Mutations in a minibinder against a Hyphomicrobiales winged helix-turn-helix protein

The target was a winged helix-turn-helix domain-containing protein from Hyphomicrobiales, possibly just one domain of it.

Target sequence: MPTTYAFGPFRLDVDGQLLFRHSELLPLGGRAVGLLHLLIQNAGQVVSKDVLIETAWSGLVVEESNLSVQIAALRRSLSVEKGADCWIETLARRGYRYIGPEASKLGSEPVHTPPLIMPKKPSIAVLPFDNLSDDPQQEYVARASSKTSL

Starting minibinder: HNEEEKEEEKEEEEEEAVKQLEKRLDSLFKNRPNASEEKLIKYFFYILYYYAEDNQIIISDNVIERPLKKVKKFLKERAKQ

Here is the predicted structure of the unmutated complex.
């Protein structure tokens, strides 16, 4: 089922793992597009490095440097749009978060429902200005993403 | 034994690569139905390059042939419209 996300001037095609800006294909690999897809699906939530690695390199053991290289490539590709490289936020020791424009899902689900944010109970020593989850529960994001939300 | 098994594994790996490249091409054609031939060829090589890099493989002529024909077929069918 073809699914496309639209955010700002960008369109992300899930099946093809392609990223376009204003109709131009950006020179970016499928792994980097897959990372962006996962971040957009969890917009506003921290996605742990382990979850990102498992998603983009499923079944492979890779170093965290592979993830950081792909995030850098993603940021460079987004930077063709002024300020869009800042849409991917790094949270030290926790992971990455998408904070760009709300992504609209086109195609398979015409009624866009924001993801339910169901933070685990605060059990993490992350500072409380993270008012949604009290979270440095960064590893939890993989489980929340893999749970089918109701 | 081992030479036949290696050849079968190579053929299976190459067939998977062809399927994955064709899937990306379907996405390209959907998103850029009116791109110039020059742009479609450029984008085809982007797709090849990043597939090879992501999977750490060398893409053989056997893998390129069918996807390239798919691009040519798309251009030919579009020109009939």
């Amino acid at each position: 089922m073809p699914t496309t996300y639209a955010f700002g001037p960008f369109r992300l095609d899930v099946d093809g793992q392609l990223l376009f800006r204003h109709s131009e294909l950006l020179p970016l690999g499928g792994r980097a597009v897959g990372l962006l897809h996962l971040l957009i699906q969890n917009a506003g939530q921290v996605v742990s490095k382990d979850v990102l690695i498992e998603t983009a390199w499923s079944g492979l053991v890779v170093e965290e440097s592979n993830l950081s290289v792909q995030i850098a490539a993603l940021r460079r590709s987004l930077s063709v749009e002024k300020g869009a490289d800042c849409w991917i936020e790094t949270l030290a020791r926790r992971g990455y978060r998408y904070i760009g424009p709300e992504a609209s899902k086109l195609g398979s689900e015409p009624v866009h429902t924001p993801p339910l944010i169901m933070p685990k109970k605060p059990s993490i020593a992350v500072l409380p200005f993270d008012n949604l989850s009290d979270d440095p529960q960064q590893e939890y994001v993989a489980r929340a993403s893999s749970k089918t939300s109701l | 034994h081992n030479e036949e098994e290696k050849e079968e594994e190579k053929e299976e790996e190459e067939e998977e690569a062809v399927k994955q490249l064709e899937k990306r091409l379907d996405s390209l054609f959907k998103n850029r139905p009116n791109a110039s031939e020059e742009k479609l060829i450029k984008y085809f090589f982007y797709i090849l390059y990043y597939y090879a890099e992501d999977n750490q493989i060398i893409i053989s002529d056997n893998v390129i042939e069918r996807p390239l024909k798919k691009v040519k077929k798309f251009l030919k069918e579009r020109a009939k419209q």

All structures and binding effects described here were computed, and none has been checked by experiment.

The first step was Tyr43Met, in the binder's second helix, where the tyrosine hydrogen-bonded to target Glu24 and lay against Leu25. The variant badly underperformed the starting design in silico, and the model could not place it on the target with confidence. Methionine is hydrophobic enough for a leucine neighbour but has no hydroxyl to offer a carboxylate, so the loss of that bond, the ring, or both probably mattered. The starting design remained the incumbent.

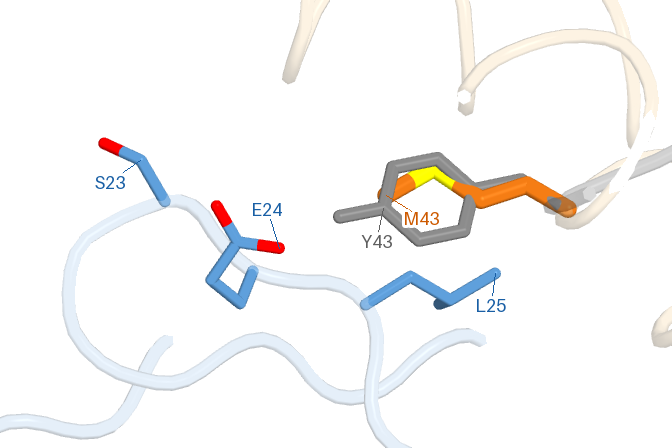
Tyr43Met laid onto the earlier pose near target Ser23, Glu24 and Leu25, with the old side chain gray, the new one orange and target residues blue. Here and below, any dashes link polar atoms that lie close in one sampled model; a bond that most other predictions lack is treated as absent in the text.

Asp54Glu lengthened an acidic side chain farther along the same helix. The aspartate had hydrogen-bonded to the backbone of target Gly30 and Arg31 and rested against Arg31, to which its own backbone made another hydrogen bond. Predicted affinity fell sharply. Glutamate still bonded to both target backbone positions and touched Gly29 and Arg31, but the binder moved and the bond from its own backbone disappeared. The extra methylene may have kept the carboxylate in place only by displacing the helix.

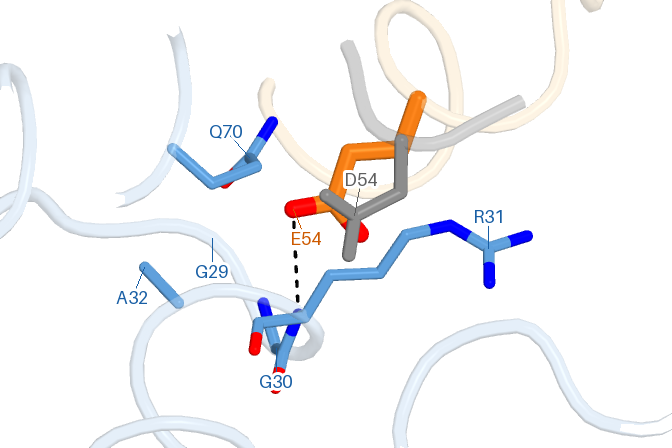
Asp54Glu, with the old binder laid onto the new pose, beside target Gly29, Gly30, Arg31, Ala32 and Gln70.

Lys39Met altered a second-helix residue that formed a salt bridge with target Glu24. By the model, this variant was far less likely to bind. The methionine found no lasting partner and the pose changed. Since the two side chains have similar reach, the missing positive charge is the likeliest explanation.

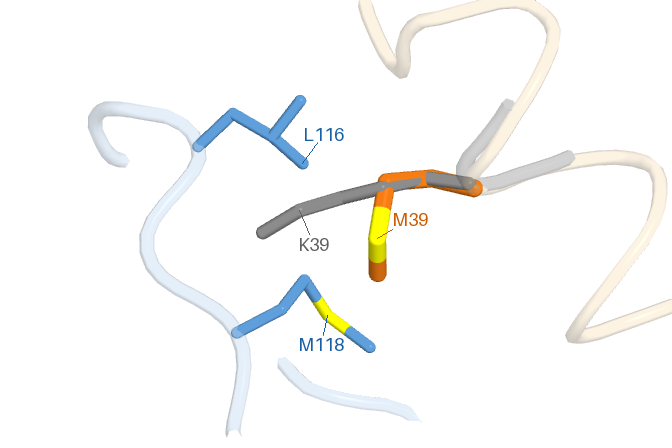
Lys39Met, with the old binder laid onto the new pose and target Leu116 and Met118 drawn.

In the binder's first helix, Arg24Leu replaced an arginine that leaned on target Gly16. The result was much inferior by the score, and no reliable pose emerged. One contact with a glycine hardly explains so large a loss. Arginine's length, or its charge near target Asp13 and Asp15, may have contributed.

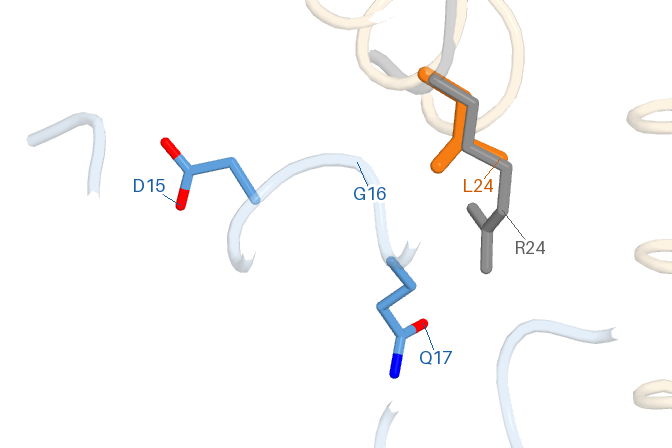
Arg24Leu laid onto the earlier pose, near target Asp15, Gly16 and Gln17.

The next step, Tyr50Arg, concerned a second-helix tyrosine that covered target Pro27, Leu28 and Gly29 and hydrogen-bonded to the Pro27 backbone. The modelled interface deteriorated severely, leaving the binder's placement uncertain. Arginine can donate hydrogen bonds, but its flexible, charged chain is probably a poor substitute for a rigid ring lying over proline and exposed backbone.

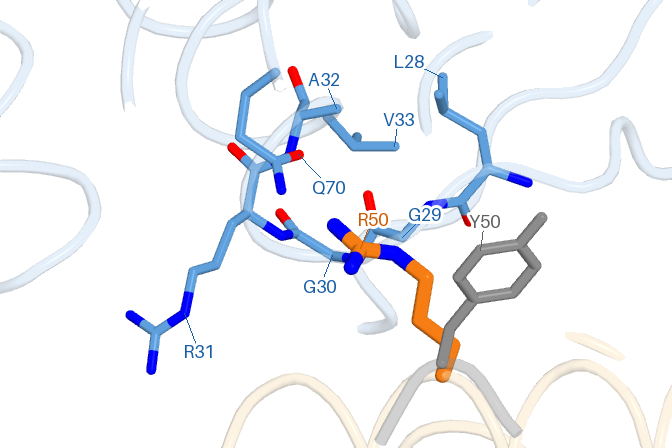
Tyr50Arg laid onto the earlier pose, with target Leu28 through Val33 and Gln70.

Leu28Met exchanged one hydrophobic residue for another in the first helix, where binder Leu28 sat against target Phe20. It underperformed the incumbent in silico by a wide margin. The methionine only grazed target Leu18, and the binder settled differently, gaining a hydrogen bond from its Asn55 to target Arg31 but losing the salt bridge from its Lys30 to target Asp13. Leucine's branched shape may have helped hold this helix in position.

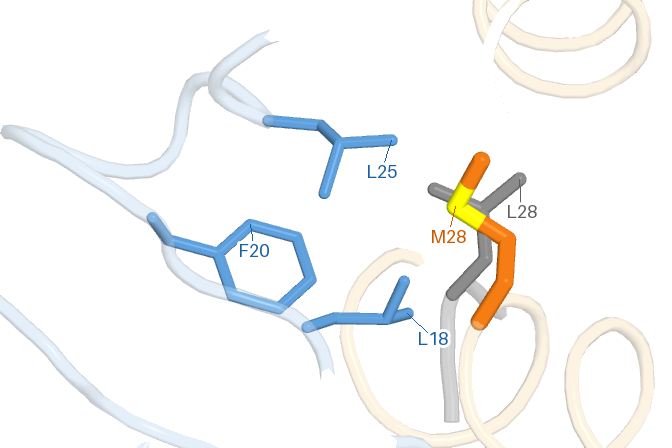
Leu28Met beside target Leu18, Phe20 and Leu25.

Asp54Ser shortened and neutralised the binder residue that bonded to the backbone of target Gly30 and Arg31. Predicted affinity dropped steeply, and the model found no convincing arrangement of the complex. Backbone amides at the start of a helix, as here, are good partners for a carboxylate. Together with the glutamate result, this suggested that the site needed both aspartate's charge and its length.

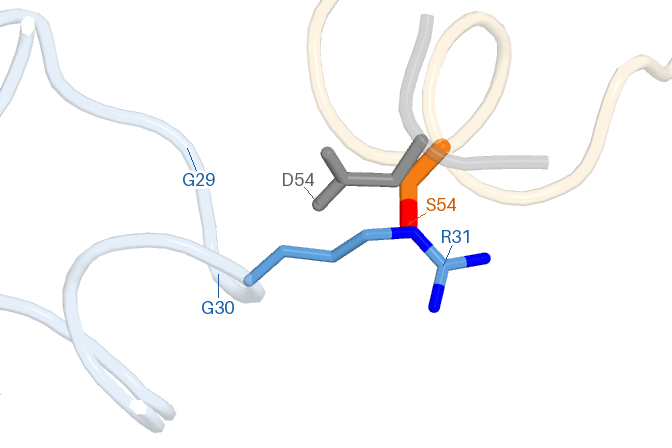
Asp54Ser laid onto the earlier pose, facing target Gly29, Gly30 and Arg31.

Tyr50Asn put a small amide in place of the ring spanning target Pro27 to Gly29. The variant was far inferior by the score. Asparagine still touched Leu28 and Gly29 but lost both the packing and the hydrogen bond at Pro27. The binder also shifted, and its Arg24 came away from target Gly16. The amide was apparently unable to cover the same stretch of loop.

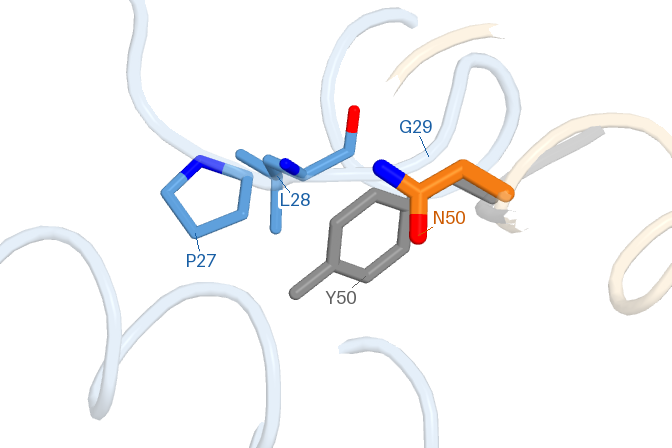
Tyr50Asn, with the old binder laid onto the new pose, next to target Pro27, Leu28 and Gly29.

Arg24Tyr brought an aromatic ring to the first-helix position that touched target Gly16. The model judged binding much less likely and gave no trustworthy pose. Neither leucine nor tyrosine had substituted for arginine, which was consistent with a need for positive charge or flexible reach, although the contacts did not establish either.

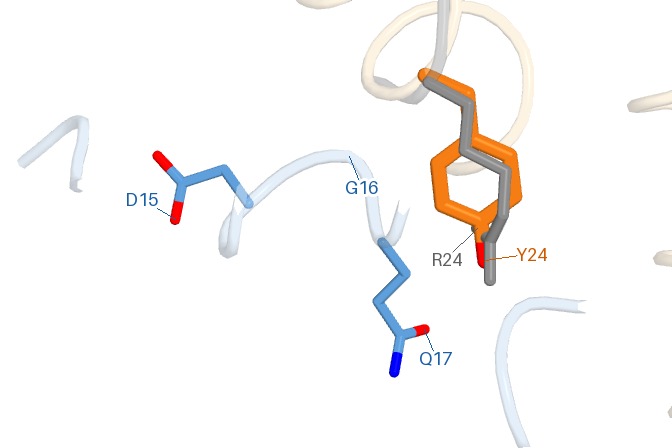
Arg24Tyr laid onto the earlier pose, alongside target Asp15, Gly16 and Gln17.

Tyr50Gln offered a longer amide where the tyrosine lay over target Pro27, Leu28 and Gly29. The modelled interface worsened greatly, with no dependable placement of the binder. Glutamine reaches farther than asparagine, but presumably it too lacked the broad, flat surface that suited this loop.

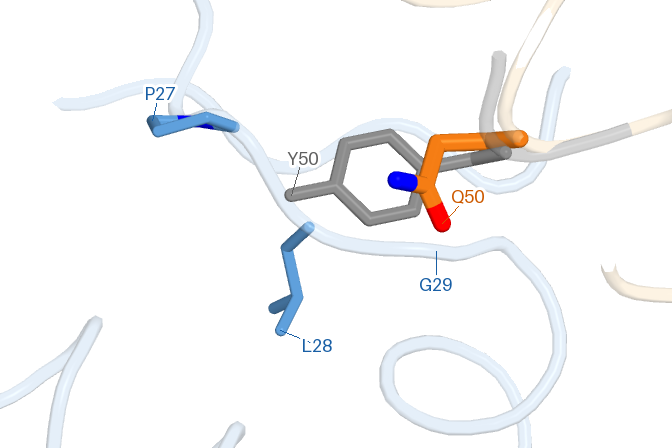
Tyr50Gln laid onto the earlier pose, over target Pro27, Leu28 and Gly29.

Tyr50Lys replaced the same ring, and its bond to the target's Pro27 backbone, with a long chain ending in an amine. It heavily underperformed in silico and could not be positioned with confidence. As with arginine, length and a hydrogen-bond donor seemed insufficient, and a positive charge may have been unwelcome so near target Arg31. The starting design was still the incumbent.

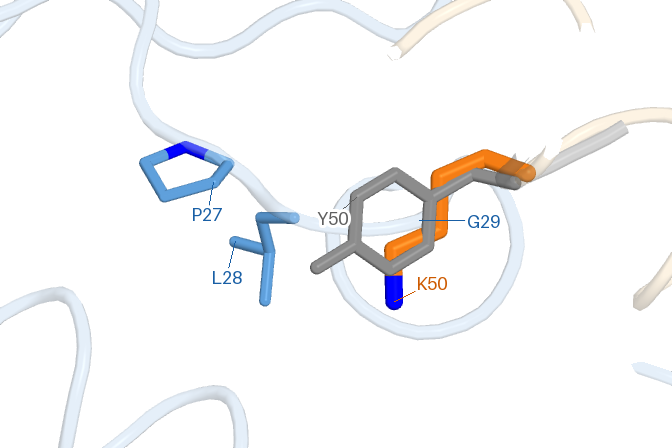
Tyr50Lys laid onto the earlier pose, by target Pro27, Leu28 and Gly29.

One helical turn away, Tyr46Trp enlarged a binder residue that rested on target Leu25 and Pro27 without making a hydrogen bond. Predicted affinity rose. Tryptophan kept both contacts and also reached Leu26. This patch is nonpolar, so it probably suited a more hydrophobic side chain than a tyrosine whose hydroxyl had no target partner. The Tyr46Trp design became the incumbent.

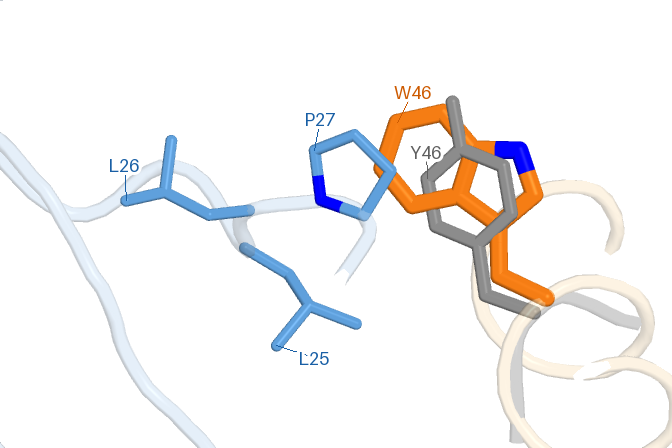
Tyr46Trp against target Leu25, Leu26 and Pro27.

Tyr50Gln was then tried in the Trp46 background, again removing the ring that contacted target Pro27 to Gly29. Against the new incumbent it was far less likely to bind, by the model, and its pose was unresolved. The neighbouring tryptophan evidently could not make up for the tyrosine.

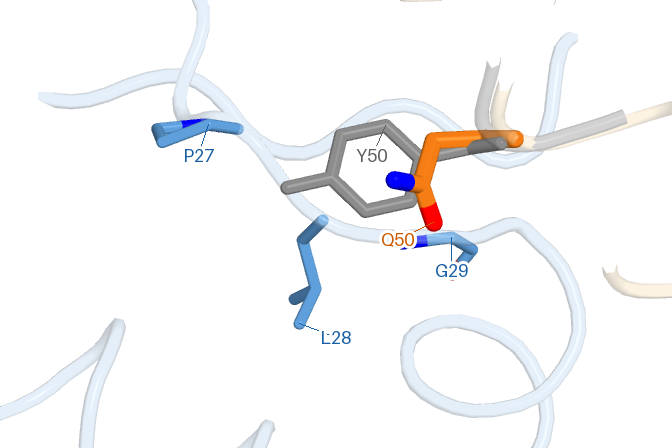
Tyr50Gln laid onto the earlier design's pose, with target Pro27, Leu28 and Gly29.

Asn31Phe changed a first-helix residue that hydrogen-bonded to target Asp13 and touched Phe20. By the score, the variant was about level with the incumbent. In a shifted pose, the phenylalanine spread across target Thr4, Arg11, Asp13 and Phe20. Broader packing on these strands may have offset the lost hydrogen bond. The mutation was not carried forward.

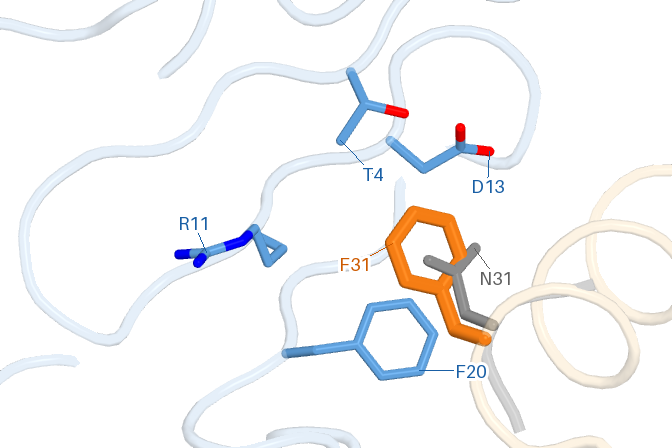
Asn31Phe among target Thr4, Arg11, Asp13 and Phe20.

Arg32Leu fell in the loop between the binder's first two helices. In the incumbent, this arginine packed against target Phe20 and Ser23, hydrogen-bonded to the Ser23 backbone and formed a salt bridge with Glu24. The variant outperformed the incumbent in silico. Leucine gave up both polar interactions but nestled against Phe20, Ser23 and Glu24, while binder Asn31 gained a hydrogen bond to target Arg11. A compact hydrophobic group beside Phe20, perhaps helped by that new bond, seemed to be worth more than the arginine's polar contacts. The incumbent now carried Arg32Leu/Tyr46Trp.

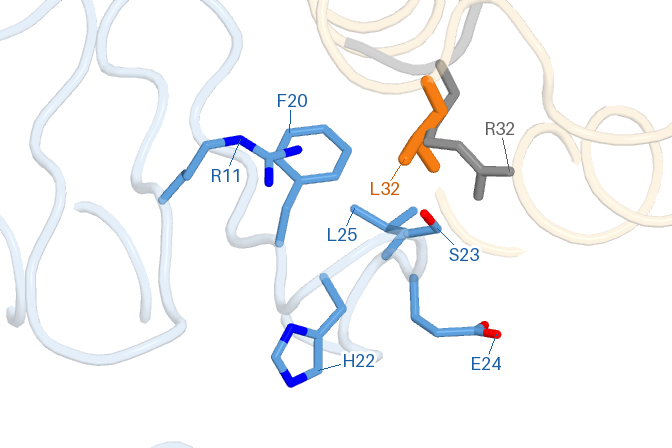
Arg32Leu with target Arg11, Phe20, His22, Ser23, Glu24 and Leu25.

Trp46Met returned to the binder position that covered target Leu25, Leu26 and Pro27. Predicted affinity was essentially unchanged. Methionine held on to Leu25 and Pro27 but not Leu26, and as the pose adjusted, binder Ile47 came against Leu25. This suggested that hydrophobic coverage mattered more here than an aromatic ring or the Leu26 contact itself. The incumbent kept its tryptophan.

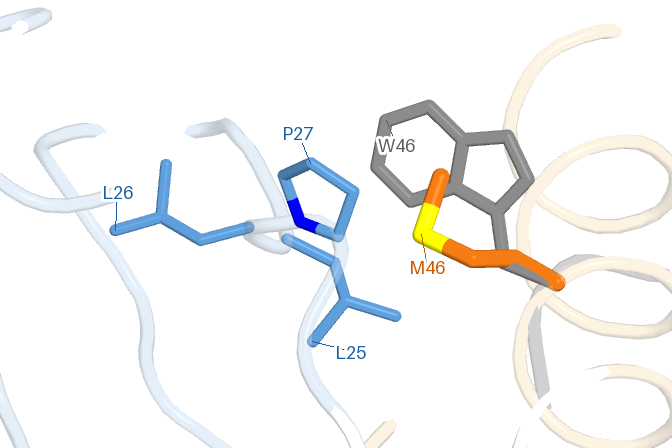
Trp46Met, with the old binder laid onto the new pose, near target Leu25, Leu26 and Pro27.

Ala35Ile added bulk at a binder loop position that had no persistent contact with the target. The modelled interface neither improved nor deteriorated appreciably. Isoleucine found no steady partner either, although the pose moved and binder Leu28 regained its contact with target Phe20. The position probably lay outside the binding surface, and alanine was retained.

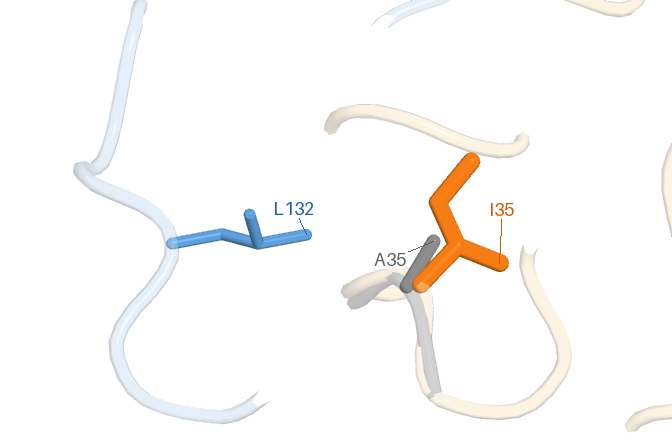
Ala35Ile, with the old binder laid onto the new pose and target Leu132 drawn.

The best design overall was Arg32Leu/Tyr46Trp. It far outperformed the starting design in silico, and its interface was predicted with confidence.

Final sequence: HNEEEKEEEKEEEEEEAVKQLEKRLDSLFKNLPNASEEKLIKYFFWILYYYAEDNQIIISDNVIERPLKKVKKFLKERAKQ

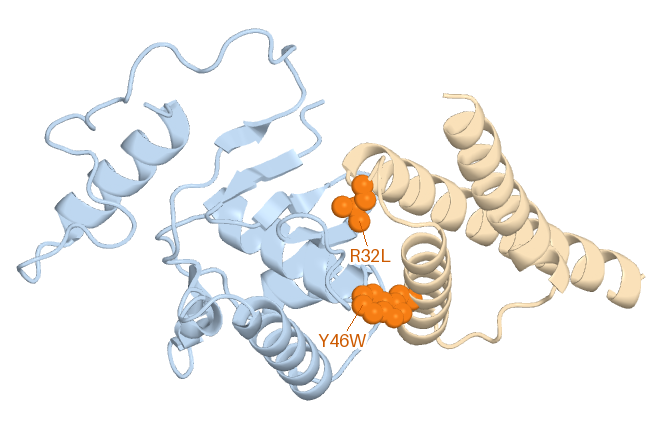
The whole final complex, with the target pale blue, the binder pale orange and the side chains that differ from the start as orange spheres.

The predictions favored a binder whose second helix followed the target from Glu24 to Arg31. That meant a positive charge at binder position 39 for target Glu24, a tyrosine at 43 for Glu24 and Leu25, a tyrosine at 50 over Pro27 to Gly29, and an aspartate at 54 for the backbone of Gly30 and Arg31. In the first helix, they favored keeping Arg24 beside target Gly16 and retaining Leu28, although that leucine's contact with Phe20 came and went. Binder Lys23 contacted target Asp15, Ser27 and Lys30 engaged Asp13, and Ile47 met Leu18, but these positions were never varied.

The predicted gains came from more hydrophobic side chains on nonpolar parts of the target: leucine at binder position 32 beside Phe20, and tryptophan at 46 over Leu25 to Pro27, where methionine served about as well. Position 31 accepted either asparagine or phenylalanine, and extra bulk at 35 brought no benefit. The changes to avoid, by the model, were amides or basic residues at 50, a longer or smaller side chain at 54, leucine or tyrosine at 24, and methionine at 28, 39 or 43.